Q: What is the target, and where is its site?

A: It is PulL, a pullulanase secretion protein from Klebsiella pneumoniae. The site combines a helical face with the exposed edge of a neighboring strand. All structures and binding outcomes here are predictions from modeling, not measurements.

Q: The target sequence is MINPRLQMQQHLQTLTRQAQHAPLVDRLSALQNILSETPGIRLRALSWDAAGNRLQLDIAAVSSQALEQFTQRAQPRFRVRPGDMITKPDGIEGQLTLEEKDG

The starting minibinder is SADELVIALLAALAREDDPGFLENFTVEFEEDENGRLRVPRFEFNGRDPEDAERRRRIFLDILSKSGGRRLSREELLEMAREFRRRVREARQ

Predicted structure:
Amino acid sequence: MINPRLQMQQHLQTLTRQAQHAPLVDRLSALQNILSETPGIRLRALSWDAAGNRLQLDIAAVSSQALEQFTQRAQPRFRVRPGDMITKPDGIEGQLTLEEKDG
Amino acid sequence: SADELVIALLAALAREDDPGFLENFTVEFEEDENGRLRVPRFEFNGRDPEDAERRRRIFLDILSKSGGRRLSREELLEMAREFRRRVREARQ
């Protein structure tokens, strides 16, 4: 026998869990779109940390302008936290952390 | 770009039916002299090194079968289901 009140409670628990944090698939899809829109950016490494809800990126940018464009395009969706940056003859390599926005 | 297939497969693997399946990972994207993606170094930041190595081997095997070609969304979801199935079977 199915208890309708229990079934509703299970649905609400599922919806509440989903509403408390965006799933990894949504973050990866957003990242993919930002990369496709930003020429001159190459992803060298990607790390996922579920406990912190953050994506860590190692990026190679052909210029500081390309890096700025990537950051600007990521900011509507993520809090972008820059890490170490290394200037090289052919561009900039560095780390960015993409965190979920408070809100 | 050379990382497109890997990111798409990771996104397909992140689908909801097992939210703990991808808890922590690192993927390094290497390119050959022609700008094509070499086999990526896919590491779990692992609590269980045997499981992490098992997942790495299965992931690379599934990627090698794609031949590097662009895949449809349905093909990516099928590969993701196959990856999850093989990981679960190997744990038993």

How do they meet?

A: The binder's first helix lies against target Leu24, Val25, Leu28 and Gln32. Its first strand forms backbone hydrogen bonds with target Arg44, Leu46, Trp48 and Ala50.

Q: With that as the current lead, what does the binder mutation set N24H/T26D/F29I do?

A: Predicted affinity falls sharply, and no reliable pose emerges. All three sit on the pairing strand, where Thr26 hydrogen-bonded to target Ser47 and Phe29 covered target Leu43, Arg44 and Ala45. Their effects cannot be separated.

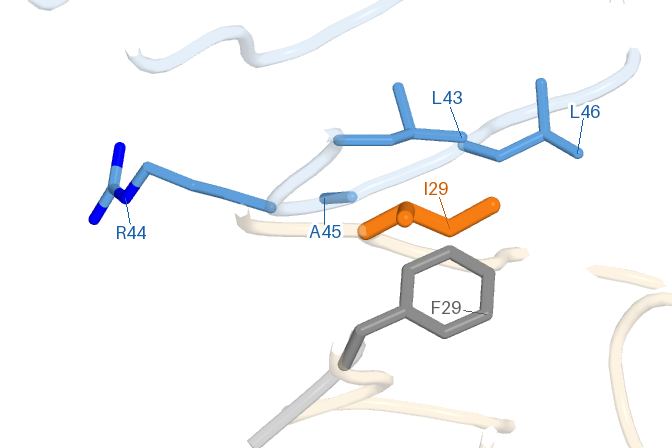
F29I overlaid on the earlier pose near target Leu43 to Leu46, with the old side chain gray, the new orange and the target blue. These views use one predicted model apiece and draw its polar contacts as dashes; the text goes by what most predictions agree on, which may be fewer bonds.

Q: What about A14F/L22V/F29L?

A: This mutant ranks better and becomes the current lead. On the helix, Phe14 meets target Leu24 and Leu28, perhaps filling hydrophobic space that alanine could not. Loop residue Val22 rests against target Trp48, while Leu29 keeps target Leu43 and the backbone bond to Arg44. The credit cannot be divided.

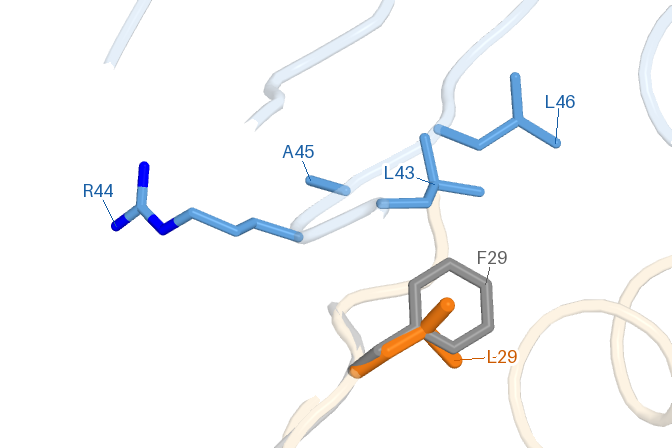
F29L beside target Leu43, Arg44, Ala45 and Leu46.

Q: And F14E/F25Y/E28K?

A: It ranks far worse, with no dependable pose. Phe14 and Phe25 both touched target Leu24, so adding charge and a hydroxyl to that greasy patch may be costly. Glu28 only grazed the target strand.

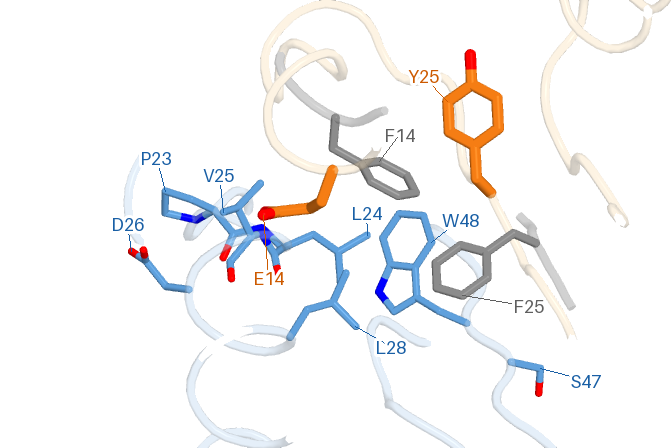
F25Y and F14E overlaid on the earlier pose near target Leu24, Leu28 and Trp48.

Q: What happens with F25N alone?

A: Predicted affinity falls steeply, and the placement becomes uncertain. From the binder's strand, Phe25 reached target Leu24, Leu46 and Trp48. A small polar amide probably cannot replace that ring.

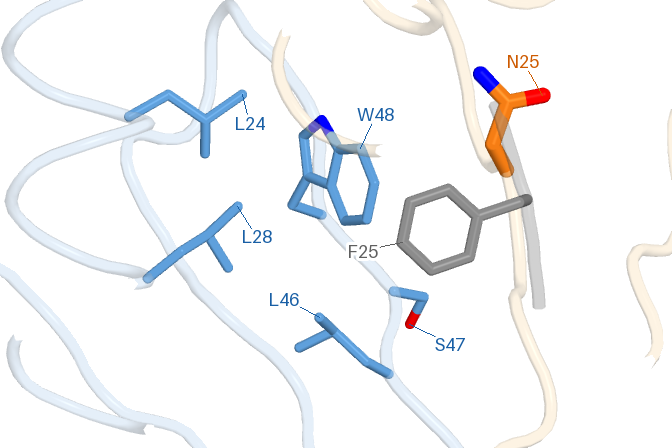
F25N near target Leu24, Leu46 and Trp48.

Q: And A11K/F25N/V27W?

A: The mutant ranks much worse, and its pose shifts. Lys11 hydrogen-bonds to target Ser29 and Gln32, but Asn25 loses target Leu24 and Leu46, and Trp27 holds Leu46 only through the backbone. The new polar bonds apparently do not compensate.

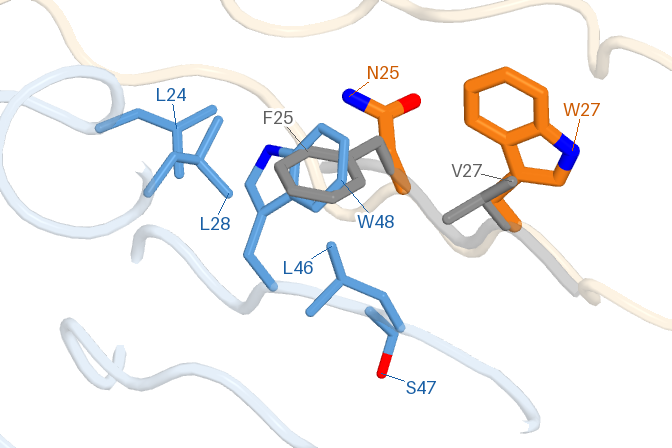
F25N and V27W near target Leu24, Leu46 and Trp48.

Q: What does A90E do?

A: Predicted affinity is essentially unchanged, so the current lead stays. Position 90, on the third helix, has no lasting target contact as either residue.

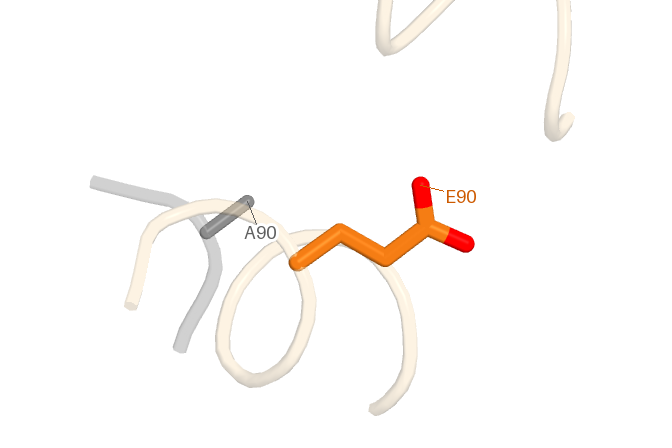
A90E, with no target residue close enough to draw.

Q: How does E4I/I7R/E23L fare?

A: Far worse in the ranking, and the binder moves. Ile7 nestled among target Leu28, Gln32 and Leu43, whereas Arg7 merely brushes Gln32, suggesting a poor home for charge. Ile4 loses target Gln32 and Ser36, and Leu23 loses the backbone bond to target Ala50.

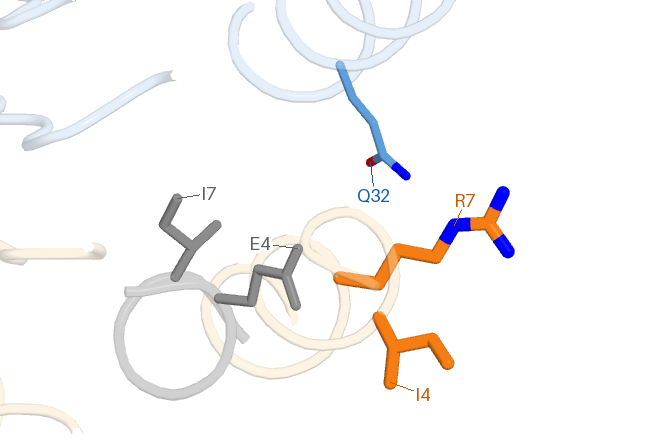
I7R and E4I near target Gln32, with the old binder overlaid on the new pose.

Q: And A11L/V27W/L29V?

A: It ranks worse. Leu11 gains contact with target Val25 and Leu28, and Trp27 retains target Leu46, but the shorter Val29 no longer reaches target Leu43. That loss may matter, though it is not isolated.

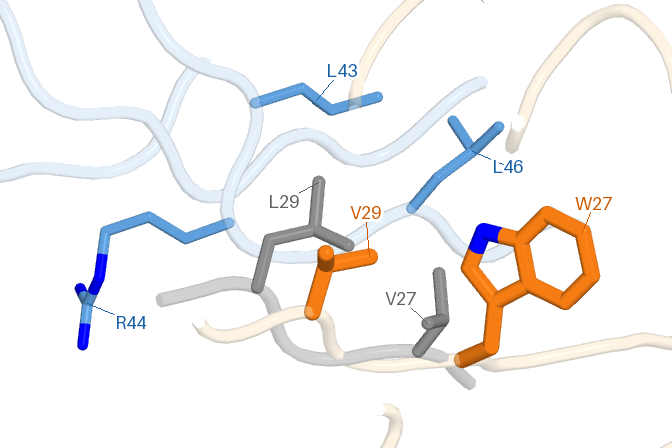
V27W and L29V beside target Leu43, Arg44 and Leu46.

Q: What about R55I?

A: Predicted affinity rises, making this the current lead. Neither residue at this second-helix position steadily touches the target. Elsewhere, Phe14 gains target Trp48 as Val22 loses it, and Phe25 trades target Leu24 for Ser47. The effect may be indirect; the contacts do not explain it.

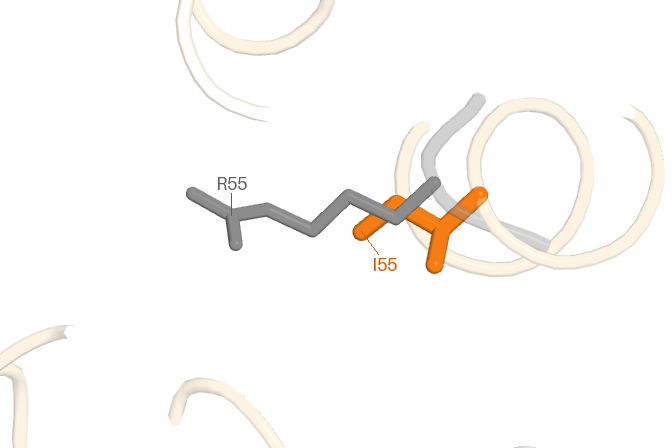
R55I, with no target residue within drawing range.

Q: And D3E/E4A/N24R?

A: The mutant ranks better and takes over as the current lead. Early in the first helix, Glu3 keeps contact with target Leu43 and adds a hydrogen bond to its backbone, plausibly through longer reach. Ala4 gives up a hydrogen bond to target Gln32. Arg24 lies against target Asp49, as asparagine did, with no salt bridge evident. Which mutation helps is unresolved.

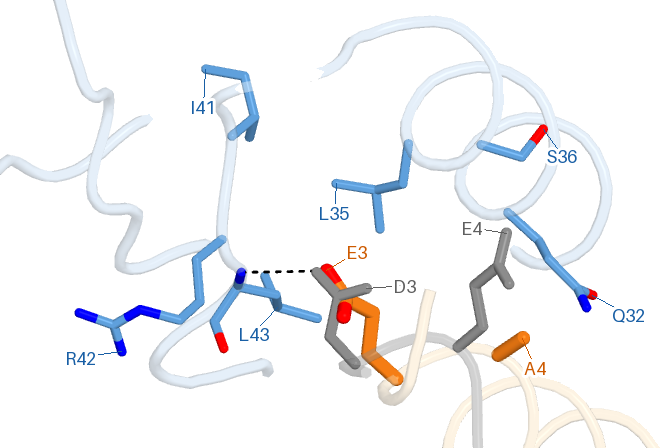
D3E and E4A near target Gln32, Ser36 and Leu43.

Q: What does L29N do?

A: Predicted affinity falls a long way. Asn29 keeps the backbone bond to target Arg44 and adds a bond to the Leu43 backbone, while binder Glu31 gains a salt bridge with target Arg42. Yet leucine's packing against Leu43 and Arg44 disappears, so nonpolar contact seems more valuable here.

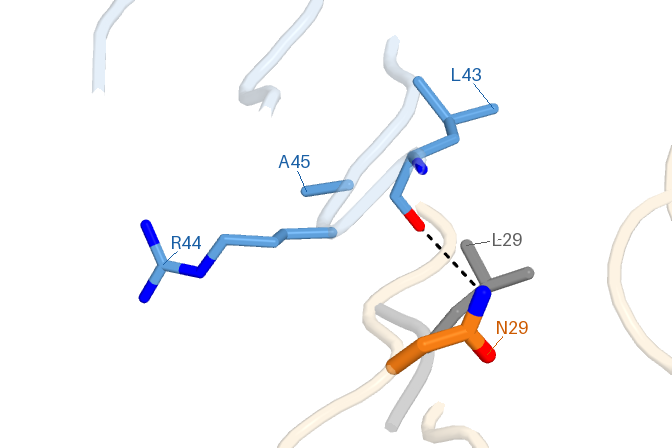
L29N beside target Leu43, Arg44 and Ala45.

Q: And R15A?

A: It ranks far worse. Arg15, on the first helix, only skimmed target Val25, and alanine makes no lasting contact. So small a change at the interface does not account for the drop.

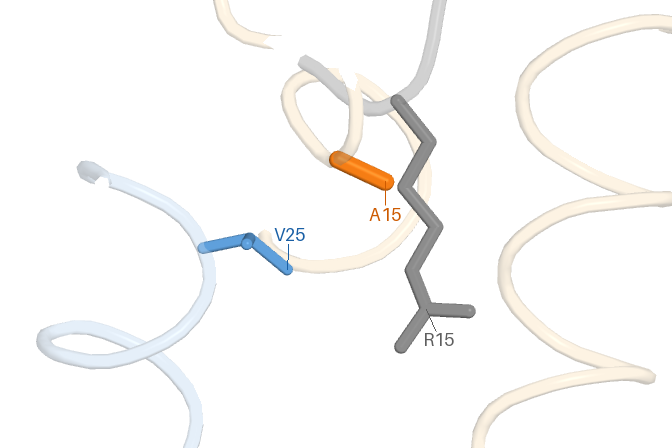
R15A near target Val25.

Q: What about R15A/L29F/G67P?

A: Predicted affinity again falls heavily. Phe29 preserves leucine's contacts with target Leu43 and Arg44, and loop position 67 stays off the interface. R15A is costly alone, so this says little against the other mutations.

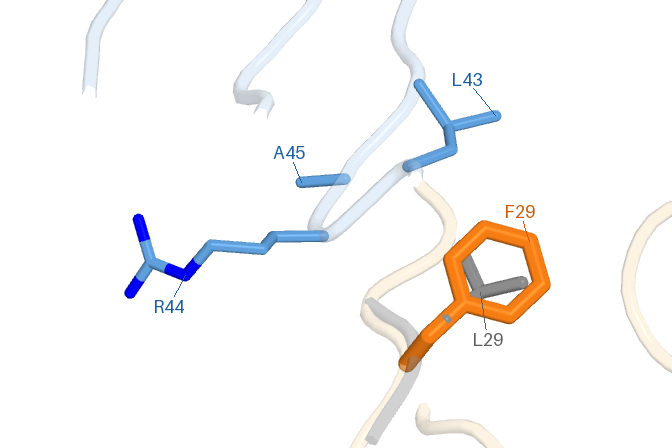
L29F beside target Leu43, Arg44 and Ala45.

Q: How does A11H/D17H/V22M rank?

A: Much worse. Ala11 sat against target Leu28; His11 instead meets target Val25 and hydrogen-bonds to Ser29, perhaps being too bulky or polar for the original fit. In the loop, His17 makes no steady contact and Met22 only grazes target Trp48.

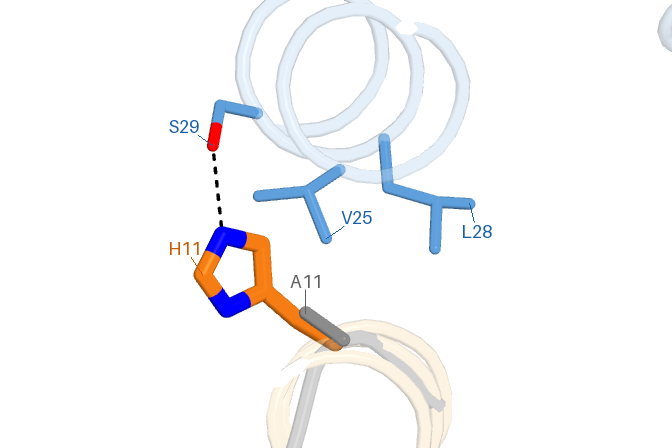
A11H near target Val25, Leu28 and Ser29.

Q: And E3R/G20A/F25K?

A: Predicted affinity falls sharply, leaving no trustworthy pose. The mutant replaces Glu3, which bonded to target Leu43, and puts a charge where Phe25 met target Leu46 and Trp48. Gly20 had no lasting contact. Losing the ring is a likely cause, given F25N.

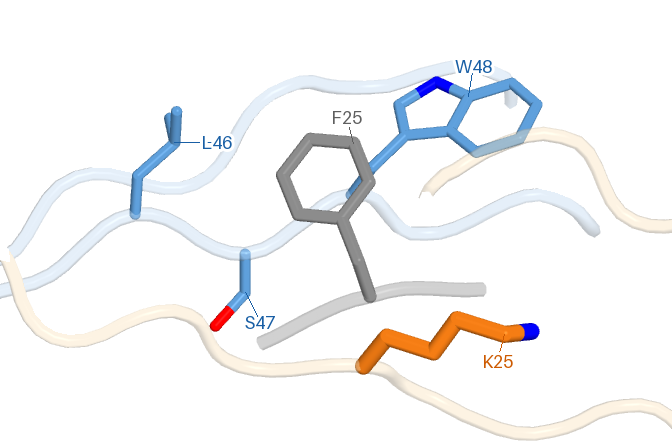
F25K near target Leu46, Ser47 and Trp48.

Q: What does T26A do?

A: It ranks about level, and the current lead is kept. Thr26 rested on target Ser47, which alanine scarcely reaches, so that side-chain contact seems dispensable.

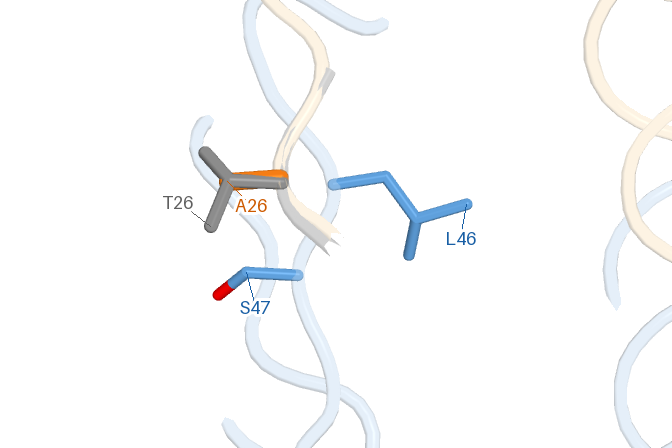
T26A beside target Leu46 and Ser47.

Q: And E3F/I7T/L10S?

A: This mutant ranks far worse, in a shifted pose. Phe3 touches target Leu35 and Leu43 but lacks the hydrogen bond. Thr7 keeps target Leu28 while losing Leu31 and Gln32, and Ser10 loses leucine's faint contacts. A less hydrophobic middle stretch may loosen the helix's fit.

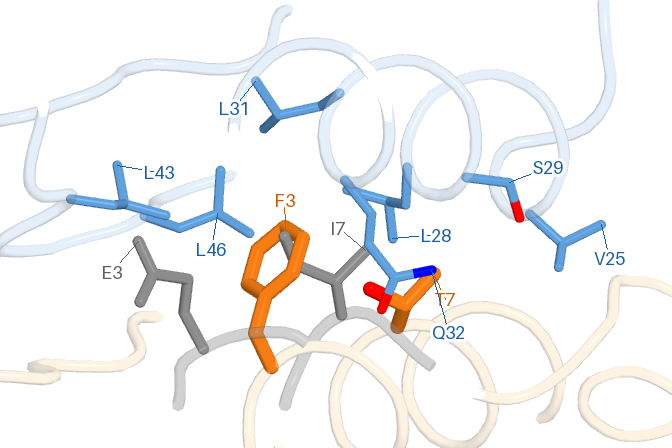
E3F and I7T near target Leu28, Leu31, Gln32 and Leu43.

Q: What about F14H/P19V/V27G?

A: Predicted affinity falls greatly, and no pose is convincing. Phe14 had contacted target His21, Leu24 and Trp48, loop residue Pro19 target Arg17 and Gln18, and Val27 target Leu46. Any of these could matter, and glycine may also weaken the strand.

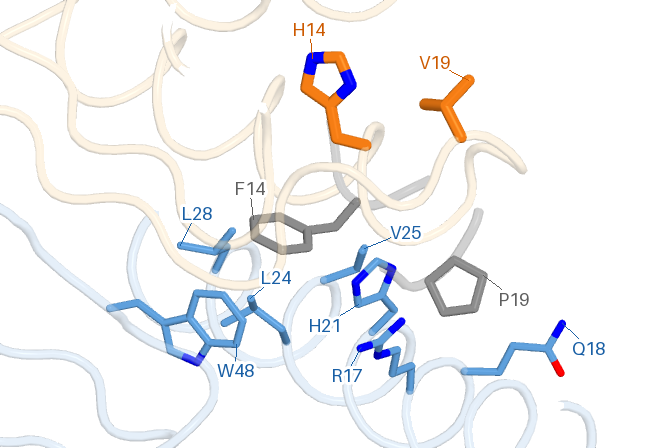
F14H and P19V overlaid on the earlier pose near target Arg17, Gln18, His21, Leu24 and Trp48.

Q: Which design is best overall?

A: The one carrying D3E/E4A/A14F/L22V/N24R/F29L/R55I. It ranks far better than the start, with a confidently predicted interface.

Its sequence is SAEALVIALLAALFREDDPGFVERFTVELEEDENGRLRVPRFEFNGRDPEDAERIRRIFLDILSKSGGRRLSREELLEMAREFRRRVREARQ

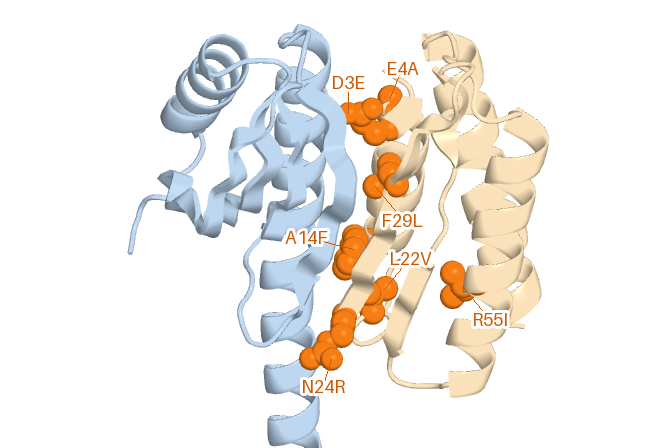
The final complex, with the target pale blue, the binder pale orange and changed side chains as orange spheres.

Q: What does this target want from a binder?

A: The predictions favor a strand whose positions 23, 25, 27 and 29 pair with the target backbone at Ala50, Trp48, Leu46 and Arg44, supported by hydrophobic side chains. The clearest preferences are Phe25 against target Leu46 and Trp48, and a sizable nonpolar residue such as Leu29 against target Leu43. Arg15 is also worth keeping, for unclear reasons.

Combined mutations suggest, less firmly, an aromatic Phe14, aliphatic Ile7 and Val27, a small Ala11, and Glu3 reaching the target backbone. Ile55 is favored despite lying off the interface, while positions 26 and 90 tolerate the changes tried. Above all, the predictions disfavor polar or charged replacements for the hydrophobic anchors, even when they add hydrogen bonds.